# Shaping an antibody Fv against a Roseofilum transposase

The starting design was an antibody Fv docked against a helical surface and an adjoining loop of a Roseofilum transposase, whose sequence here may be just one domain. All structures and binding outcomes below were computed, not measured.

Target: MNQKSYRRGRHSVTLLHVYLVFVVKYRRKVLATQIRLRITEILKELGKKMDFAVLEIDGEEDHIHLLIEYPPTYSISKLVNHLKGVSSRLLRKEFNLVPHSDHLWSPSYFAISCGGAPIEKIKQYIQQQGEKPPTAKLKGGA

Starting design: VH: QVQLQQWGAGLLKPSETLSLTCGVYGESVSNRLWSWVRQPPGKRLEWIGEIDGSGNPNYHPSLKSRVTISLDMSKNQFSLNLTSVTAADTAVYFCARVLFSKKQEDAPWGQGTLVTVSS VL: DIQMTQSPSFVSASVGDRVTITCRASQGVLRFLAWYQQKPGKAPKLVIYAASRLASGVPSRFSGSGSGTEFTLTISSLQPEDFATYYCQHLFEDSSFGQGTKLEIK

Backbone model:
Amino acid sequence: MNQKSYRRGRHSVTLLHVYLVFVVKYRRKVLATQIRLRITEILKELGKKMDFAVLEIDGEEDHIHLLIEYPPTYSISKLVNHLKGVSSRLLRKEFNLVPHSDHLWSPSYFAISCGGAPIEKIKQYIQQQGEKPPTAKLKGGA
Amino acid sequence: QVQLQQWGAGLLKPSETLSLTCGVYGESVSNRLWSWVRQPPGKRLEWIGEIDGSGNPNYHPSLKSRVTISLDMSKNQFSLNLTSVTAADTAVYFCARVLFSKKQEDAPWGQGTLVTVSS
Amino acid sequence: DIQMTQSPSFVSASVGDRVTITCRASQGVLRFLAWYQQKPGKAPKLVIYAASRLASGVPSRFSGSGSGTEFTLTISSLQPEDFATYYCQHLFEDSSFGQGTKLEIK
């Protein structure tokens, strides 16, 4: 019973998922386990406020990756900008990870739509790996 | 050790623009988050907004259309502009450092400036 | 908009008493919560940050606890200089303050 609810708007029924990877600026290795746990808390709480769901999140010291279910009223770029902006600002209130005149995240990101892939397979990948983005597909694009 | 000093006009008429400046002494304005807070007479503190060391502000939604917070790195200052003031904007205005994270975390505040908007 | 509600609004207490003030947020703010002390005519002074960490120069009789939506400031043995108004503030993205708790001498 994993497909029990769709997102319903006035004129829409949707189930939109995106897989995202954010890389720390300059690949700084500042995301210790405590920091990644805090990022998870922040982003899930933000989702309650902004009406999106963080279904899975994991990462390593220099990146995170996320599975997000989101409303059709957000562009991917708007969602990404908000996720990065809020996490960076709140983490810097709690930790001195990077200079306040700089940014935590690289301006680039990886995003892939998950509409054709089984969500359970994507969740399992995130849970079991966590440390590697899907680099083969990114390099394949070059 | 870090001190904040603020200045600006304290008496305004309706529809004018409130303009306050906060000077930061003892550290670079680019190293921290900085905020403006106000307190109407006899009432609670009200957060206006904050600005980071890169000059990116974040404002309270109810004031966002009228407020501008700016960073001046050459003078080591940050400022508040609030347009189209009314009597409801009468308050003591404070600048403050926003920082939680480390050892030696005081949170210095400016001395306060009473701004009165005549009716 | 996250609303902050403090209780009680007033406390009448004697030197040496233990006082507890609570703050409730309408939505979760994790540990992005601070407590301030304000005396008449003065700027607020930070007492507790990150819900439970004591600010520099603040006596150890002050302590904070809580996370999410419910937070507590405790003064274990009141001193004459502790009579003031106390405010909580959340700093989760935007910010707001509680209405204050005035602590008066009995």

Residues are numbered sequentially along each chain, and the binder's are marked heavy or light.

The heavy chain gathered around a basic patch on the target. Heavy Glu50 formed salt bridges with target Arg89 and Lys93, and heavy Asp52 with Arg89 and Arg92. Heavy Leu33, Val98 and Phe100 leaned on target Lys93, while heavy Ser30 and Ser54 hydrogen-bonded to the loop backbone at target Ser101.

The light chain covered the neighbouring helical surface. Light Leu30, Phe32 and Phe92 lay over a patch that included target Ile42 and Leu90, light Arg31 sat near target Arg38, and light Glu93 and Asp94 paired with target Lys49. Each variant was made from the best design so far, the incumbent, and compared with it.

## 1. Light L91H

With light L91H introduced, binding was predicted to weaken sharply. Light Leu91, in CDR-L3, had hydrogen-bonded to target Lys93 through its backbone. The variant had no reliable docked position, so there were no new contacts to interpret. Histidine has the same backbone atoms, which suggests that the leucine side chain mattered indirectly, perhaps by holding the loop in shape.

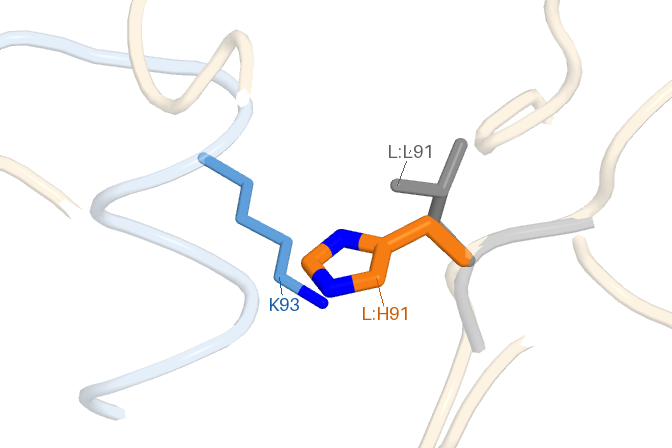
Light L91H overlaid on the incumbent's pose near target Lys93, with the old side chain gray, the new one orange and target residues blue. Here and below, any dashes link polar atoms that lie close in one sampled model; some don't hold up in repeat predictions, and the text doesn't count them.

## 2. Light L30N

In silico, light L30N greatly lowered affinity. Light Leu30, in CDR-L1, had rested against target Glu41 and Ile42, and with asparagine the complex could not be placed with confidence. A polar amide is costly to bury beside isoleucine, so the likely loss was hydrophobic cover for this helix.

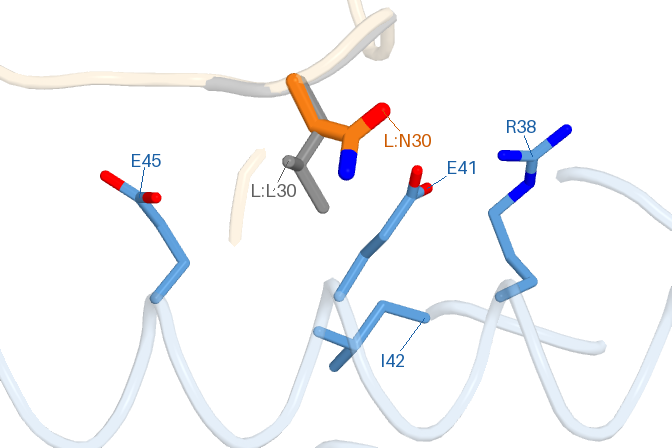
Light L30N overlaid on the incumbent's pose, with target Arg38, Glu41, Ile42 and Glu45.

## 3. Light R31S

For light R31S, the prediction was greatly enhanced binding. Light Arg31 had held its positive charge close to that of target Arg38, whereas serine hydrogen-bonded to the same residue. The mutation probably helped both by removing repulsion and by supplying a small polar partner. This variant became the incumbent.

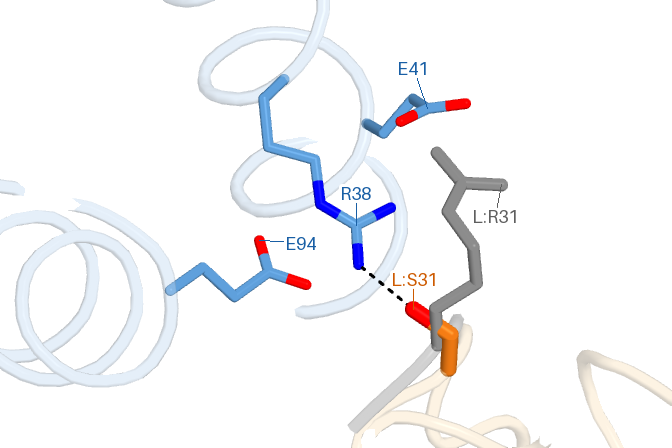
Light R31S with target Arg38, Glu41 and Glu94.

## 4. Heavy F100Y

In the heavy F100Y variant, the modelled hold on the target was much weaker. In the incumbent, heavy Phe100 of CDR-H3 made backbone-to-backbone hydrogen bonds with target Lys93 and Glu94. Tyrosine left the docking uncertain. Its hydroxyl may have lacked room or a partner and displaced the loop, but the contacts did not establish a cause.

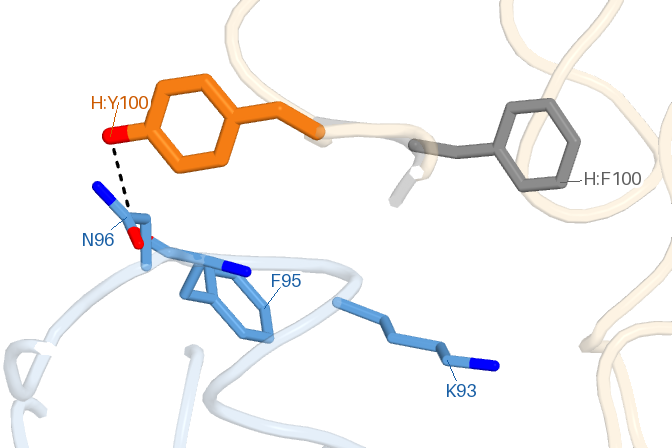
Heavy F100Y with target Lys93, Phe95 and Asn96.

## 5. Heavy G53R

The predicted effect of heavy G53R on binding was strongly detrimental. Heavy Gly53, in CDR-H2, had only grazed target His100 and Ser101, and the arginine variant found no convincing pose. Light contact need not mean spare room: glycine may have allowed a tight turn or a close approach to the target loop. Arginine also brought positive charge toward an already basic region.

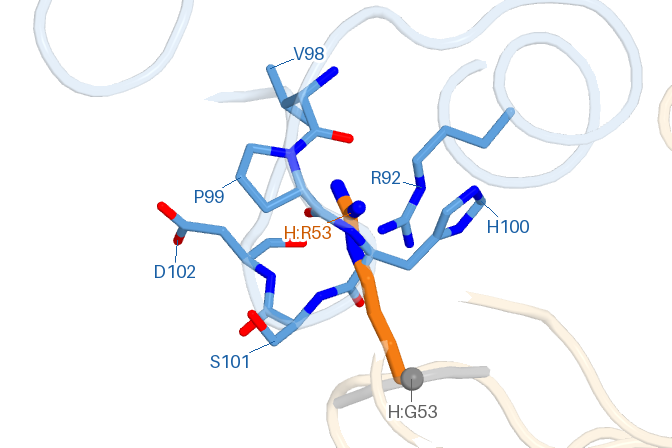
Heavy G53R overlaid on the incumbent's pose, with target Arg92 and the loop from Val98 to Asp102.

## 6. Heavy S30L

When heavy S30L was introduced, predicted binding stayed about the same. Heavy Ser30, in CDR-H1, only brushed target His100 and Ser101 in the incumbent. Leucine settled against Ser101, but a small polar residue on a loop presumably offered little hydrophobic surface to bury. The serine was kept.

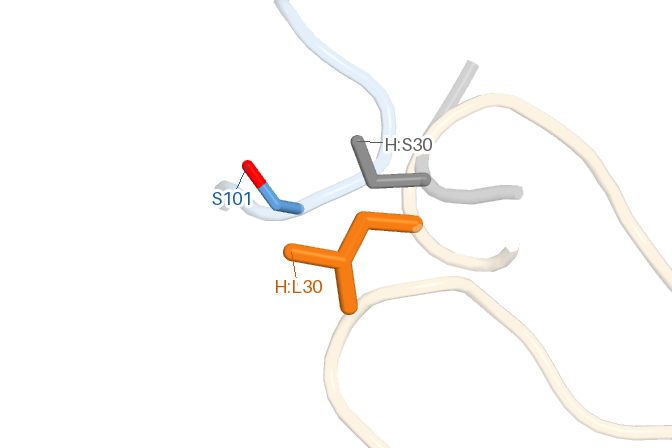
Heavy S30L beside target Ser101.

## 7. Heavy E50Y

By computation, heavy E50Y lowered affinity substantially. Heavy Glu50, in CDR-H2, had formed salt bridges with target Arg89 and Lys93. With tyrosine, no dependable binding mode emerged. The mutation removed a countercharge from the basic patch and put a bulky ring in its place, and either could have contributed.

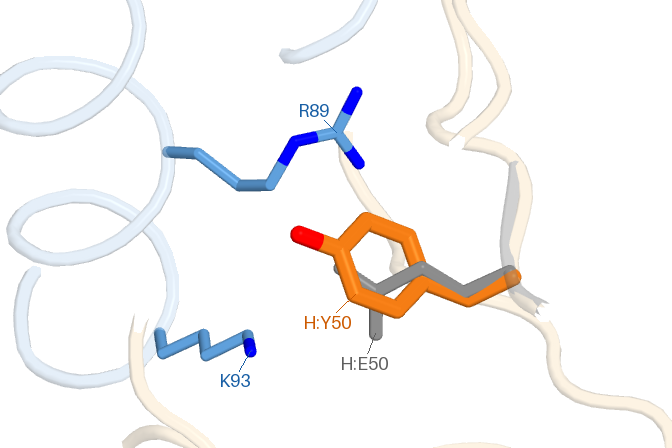
Heavy E50Y overlaid on the incumbent's pose, with target Arg89 and Lys93.

## 8. Light F32W

Light F32W drew a prediction of reduced binding. Light Phe32, in CDR-L1, had nestled against target Ile42, Leu90 and Glu94. Tryptophan kept Leu90 and Glu94 but traded Ile42 for Lys93.

Elsewhere, light Leu30 lost touch with target Arg38, light Phe92 with target Leu46, and heavy Phe100 lost its backbone bond to target Lys93. Heavy Gly53 gained a backbone bond to target His100. The larger ring seemed to have nudged the light chain out of its close fit.

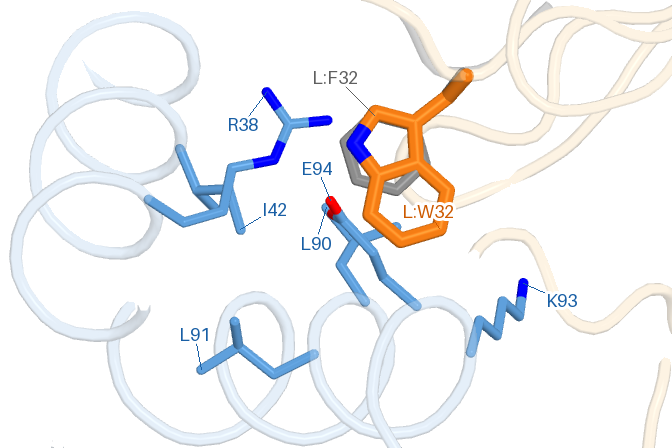
Light F32W with target Arg38, Ile42, Leu90, Lys93 and Glu94.

## 9. Heavy L33F

With heavy L33F, the binder's computed grip was stronger. In the incumbent, heavy Leu33 of CDR-H1 lay against target Lys93 alone. Phenylalanine also reached Arg89, Arg92 and His100. An aromatic face suits such surroundings, since it can rest along arginine and lysine side chains and attract their positive charges.

That broader contact apparently outweighed the loss of backbone hydrogen bonds from heavy Phe100 and light Leu91 to target Lys93. The new incumbent carried heavy L33F together with light R31S.

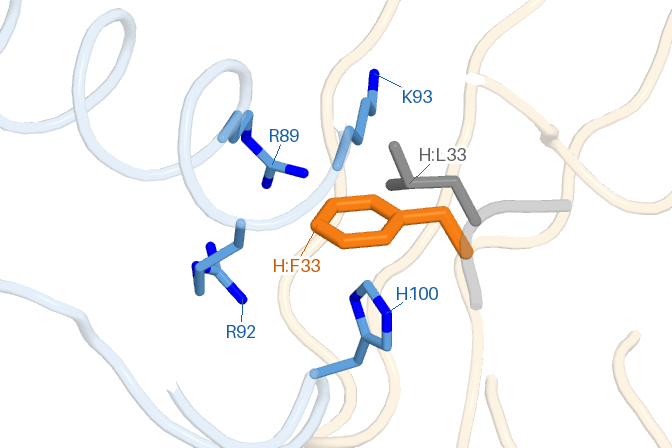
Heavy L33F among target Arg89, Arg92, Lys93 and His100.

## 10. Light F92I

The effect of light F92I on predicted binding was severely detrimental. Light Phe92, in CDR-L3, had spanned target Glu45, Leu46 and Leu90, and the isoleucine variant could not be docked reliably. Hydrophobicity alone was evidently insufficient. The shorter, branched side chain probably could not bridge the two leucines as the flat ring had.

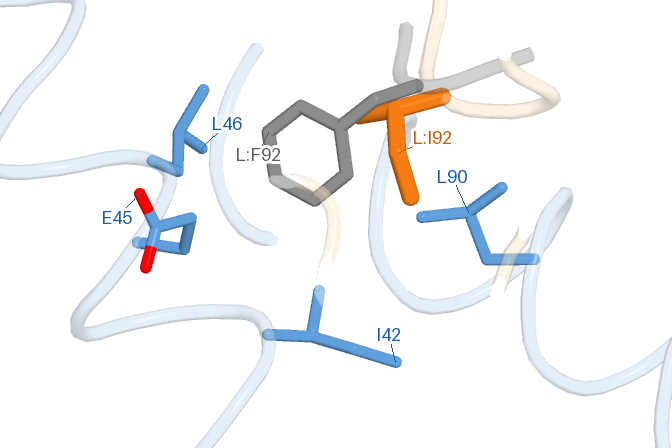
Light F92I overlaid on the incumbent's pose, with target Ile42, Glu45, Leu46 and Leu90.

## 11. Light F32S

Once light F32S was introduced, modelled binding weakened. Light Phe32 had by now been in contact with target Arg38, Ile42, Leu90 and Glu94. Serine lost Ile42 and only skimmed the others, and light Glu93 lost its hydrogen bond to target His82. Taken with the tryptophan result, this suggested a site that needed filling but had a size limit.

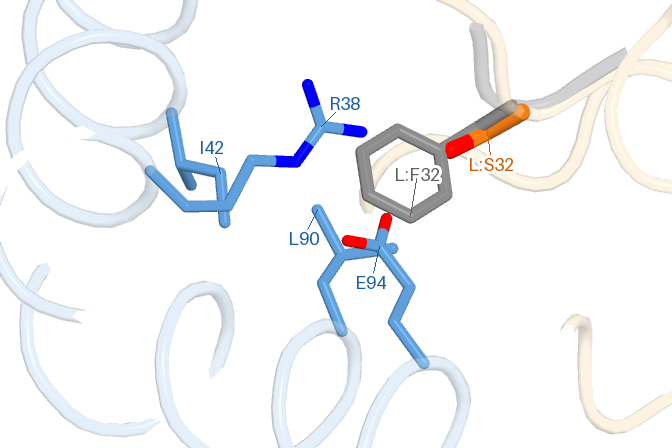
Light F32S with target Arg38, Ile42, Leu90 and Glu94.

## 12. Heavy G53K

In silico, heavy G53K lowered affinity. In this incumbent, heavy Gly53 made a backbone-to-backbone hydrogen bond with target His100. Lysine made no consistent contact with the target, and the bond from light Glu93 to target His82 also disappeared. Both substitutions tried here were long and cationic, so bulk, charge and the loss of glycine's backbone freedom could not be separated.

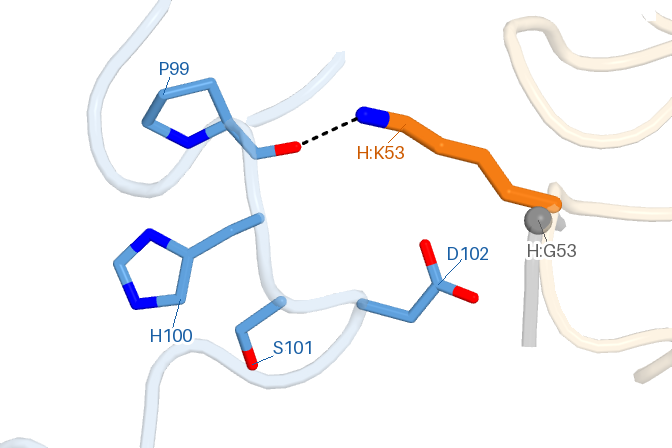
Heavy G53K beside target Pro99, His100, Ser101 and Asp102.

## 13. Light F92Y

The predicted call on light F92Y was reduced binding. Where light Phe92 had lain against target Glu45, Leu46 and Leu90, tyrosine kept Glu45 and Leu90, added Lys49, and hydrogen-bonded to the backbone of Ile42 and Leu46. It gave up the nonpolar contact with Leu46, however, and light Glu93 again lost its bond to target His82.

The new bonds may not have repaid the cost of burying a hydroxyl in a greasy site. The penalty was milder than with isoleucine, consistent with the ring itself being valuable.

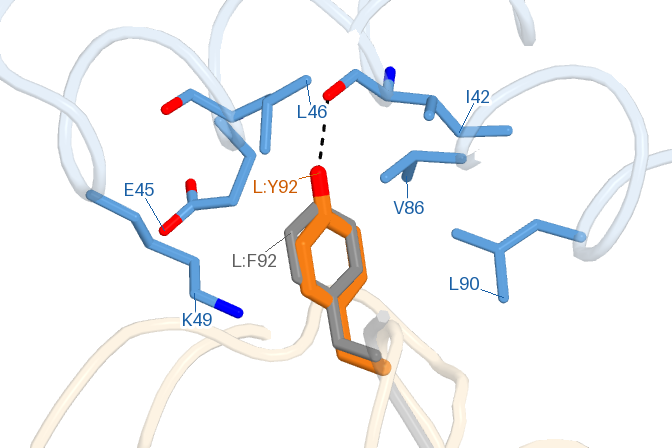
Light F92Y with target Ile42, Glu45, Leu46, Lys49, Val86 and Leu90.

## 14. Heavy F33Y

The heavy F33Y variant had a far weaker predicted hold on the target. Like heavy Phe33, tyrosine lay against target Arg89, Lys93 and His100, but its contact with Arg92 became a hydrogen bond. Heavy Asn56 meanwhile lost its backbone bond to target Arg89. The hydroxyl may have crowded the basic patch, though these modest changes did not explain so large a drop.

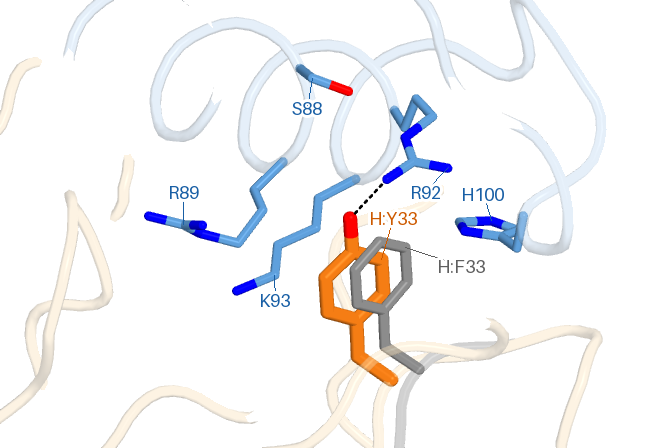
Heavy F33Y with target Ser88, Arg89, Arg92, Lys93 and His100.

## 15. Light F32Y

The computed effect of light F32Y on binding was favorable. Tyrosine preserved the contacts of light Phe32 with target Arg38, Ile42, Leu90 and Glu94, and added hydrogen bonds to Arg38 and Glu94. Unlike serine or tryptophan, it kept the six-membered ring that seemed to fit this site, and its hydroxyl found charged partners. This variant became the incumbent.

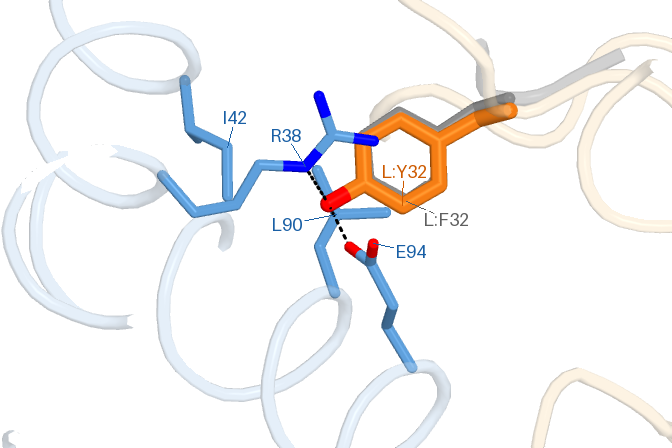
Light F32Y with target Arg38, Ile42, Leu90 and Glu94.

## The final design and what the target wants

The best design combined light R31S, heavy L33F and light F32Y. It was predicted to bind far better than the start, with a confidently modelled interface.

Final design: VH: QVQLQQWGAGLLKPSETLSLTCGVYGESVSNRFWSWVRQPPGKRLEWIGEIDGSGNPNYHPSLKSRVTISLDMSKNQFSLNLTSVTAADTAVYFCARVLFSKKQEDAPWGQGTLVTVSS VL: DIQMTQSPSFVSASVGDRVTITCRASQGVLSYLAWYQQKPGKAPKLVIYAASRLASGVPSRFSGSGSGTEFTLTISSLQPEDFATYYCQHLFEDSSFGQGTKLEIK

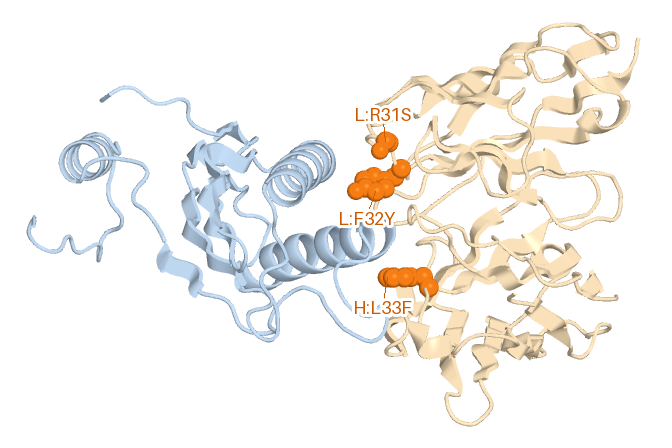
The final complex, with the target pale blue, the binder pale orange and the side chains that differ from the start as orange spheres.

On the light-chain side, the predictions favored hydrophobic cover for target Ile42, Leu46 and Leu90, supplied by leucine at light 30, the ring at light 32 and phenylalanine at light 92. Target Arg38 was best met by a small, neutral hydrogen-bonding residue at light 31 and by tyrosine at light 32, which also engaged target Glu94. Leucine was preferred to histidine at light 91. Light Glu93 retained its salt bridge to target Lys49, though it was never varied.

On the heavy-chain side, they favored phenylalanine at heavy 33 against target Arg89, Arg92 and Lys93, with acidic residues alongside. In the final model, heavy Glu50 paired with target Lys93 and the untested heavy Asp52 with target Arg92. Phenylalanine at heavy 100 and glycine at heavy 53 were worth keeping, while heavy 30 accepted serine or leucine.

The predictions argued against positive charge at light 31, long basic side chains at heavy 53, a polar residue at light 30, and a much smaller or larger one at light 32. They also disfavored tyrosine at heavy 33, 50 and 100 and at light 92. An added hydroxyl helped the modelled binding only where the ring kept its existing contacts and polar partners lay within reach.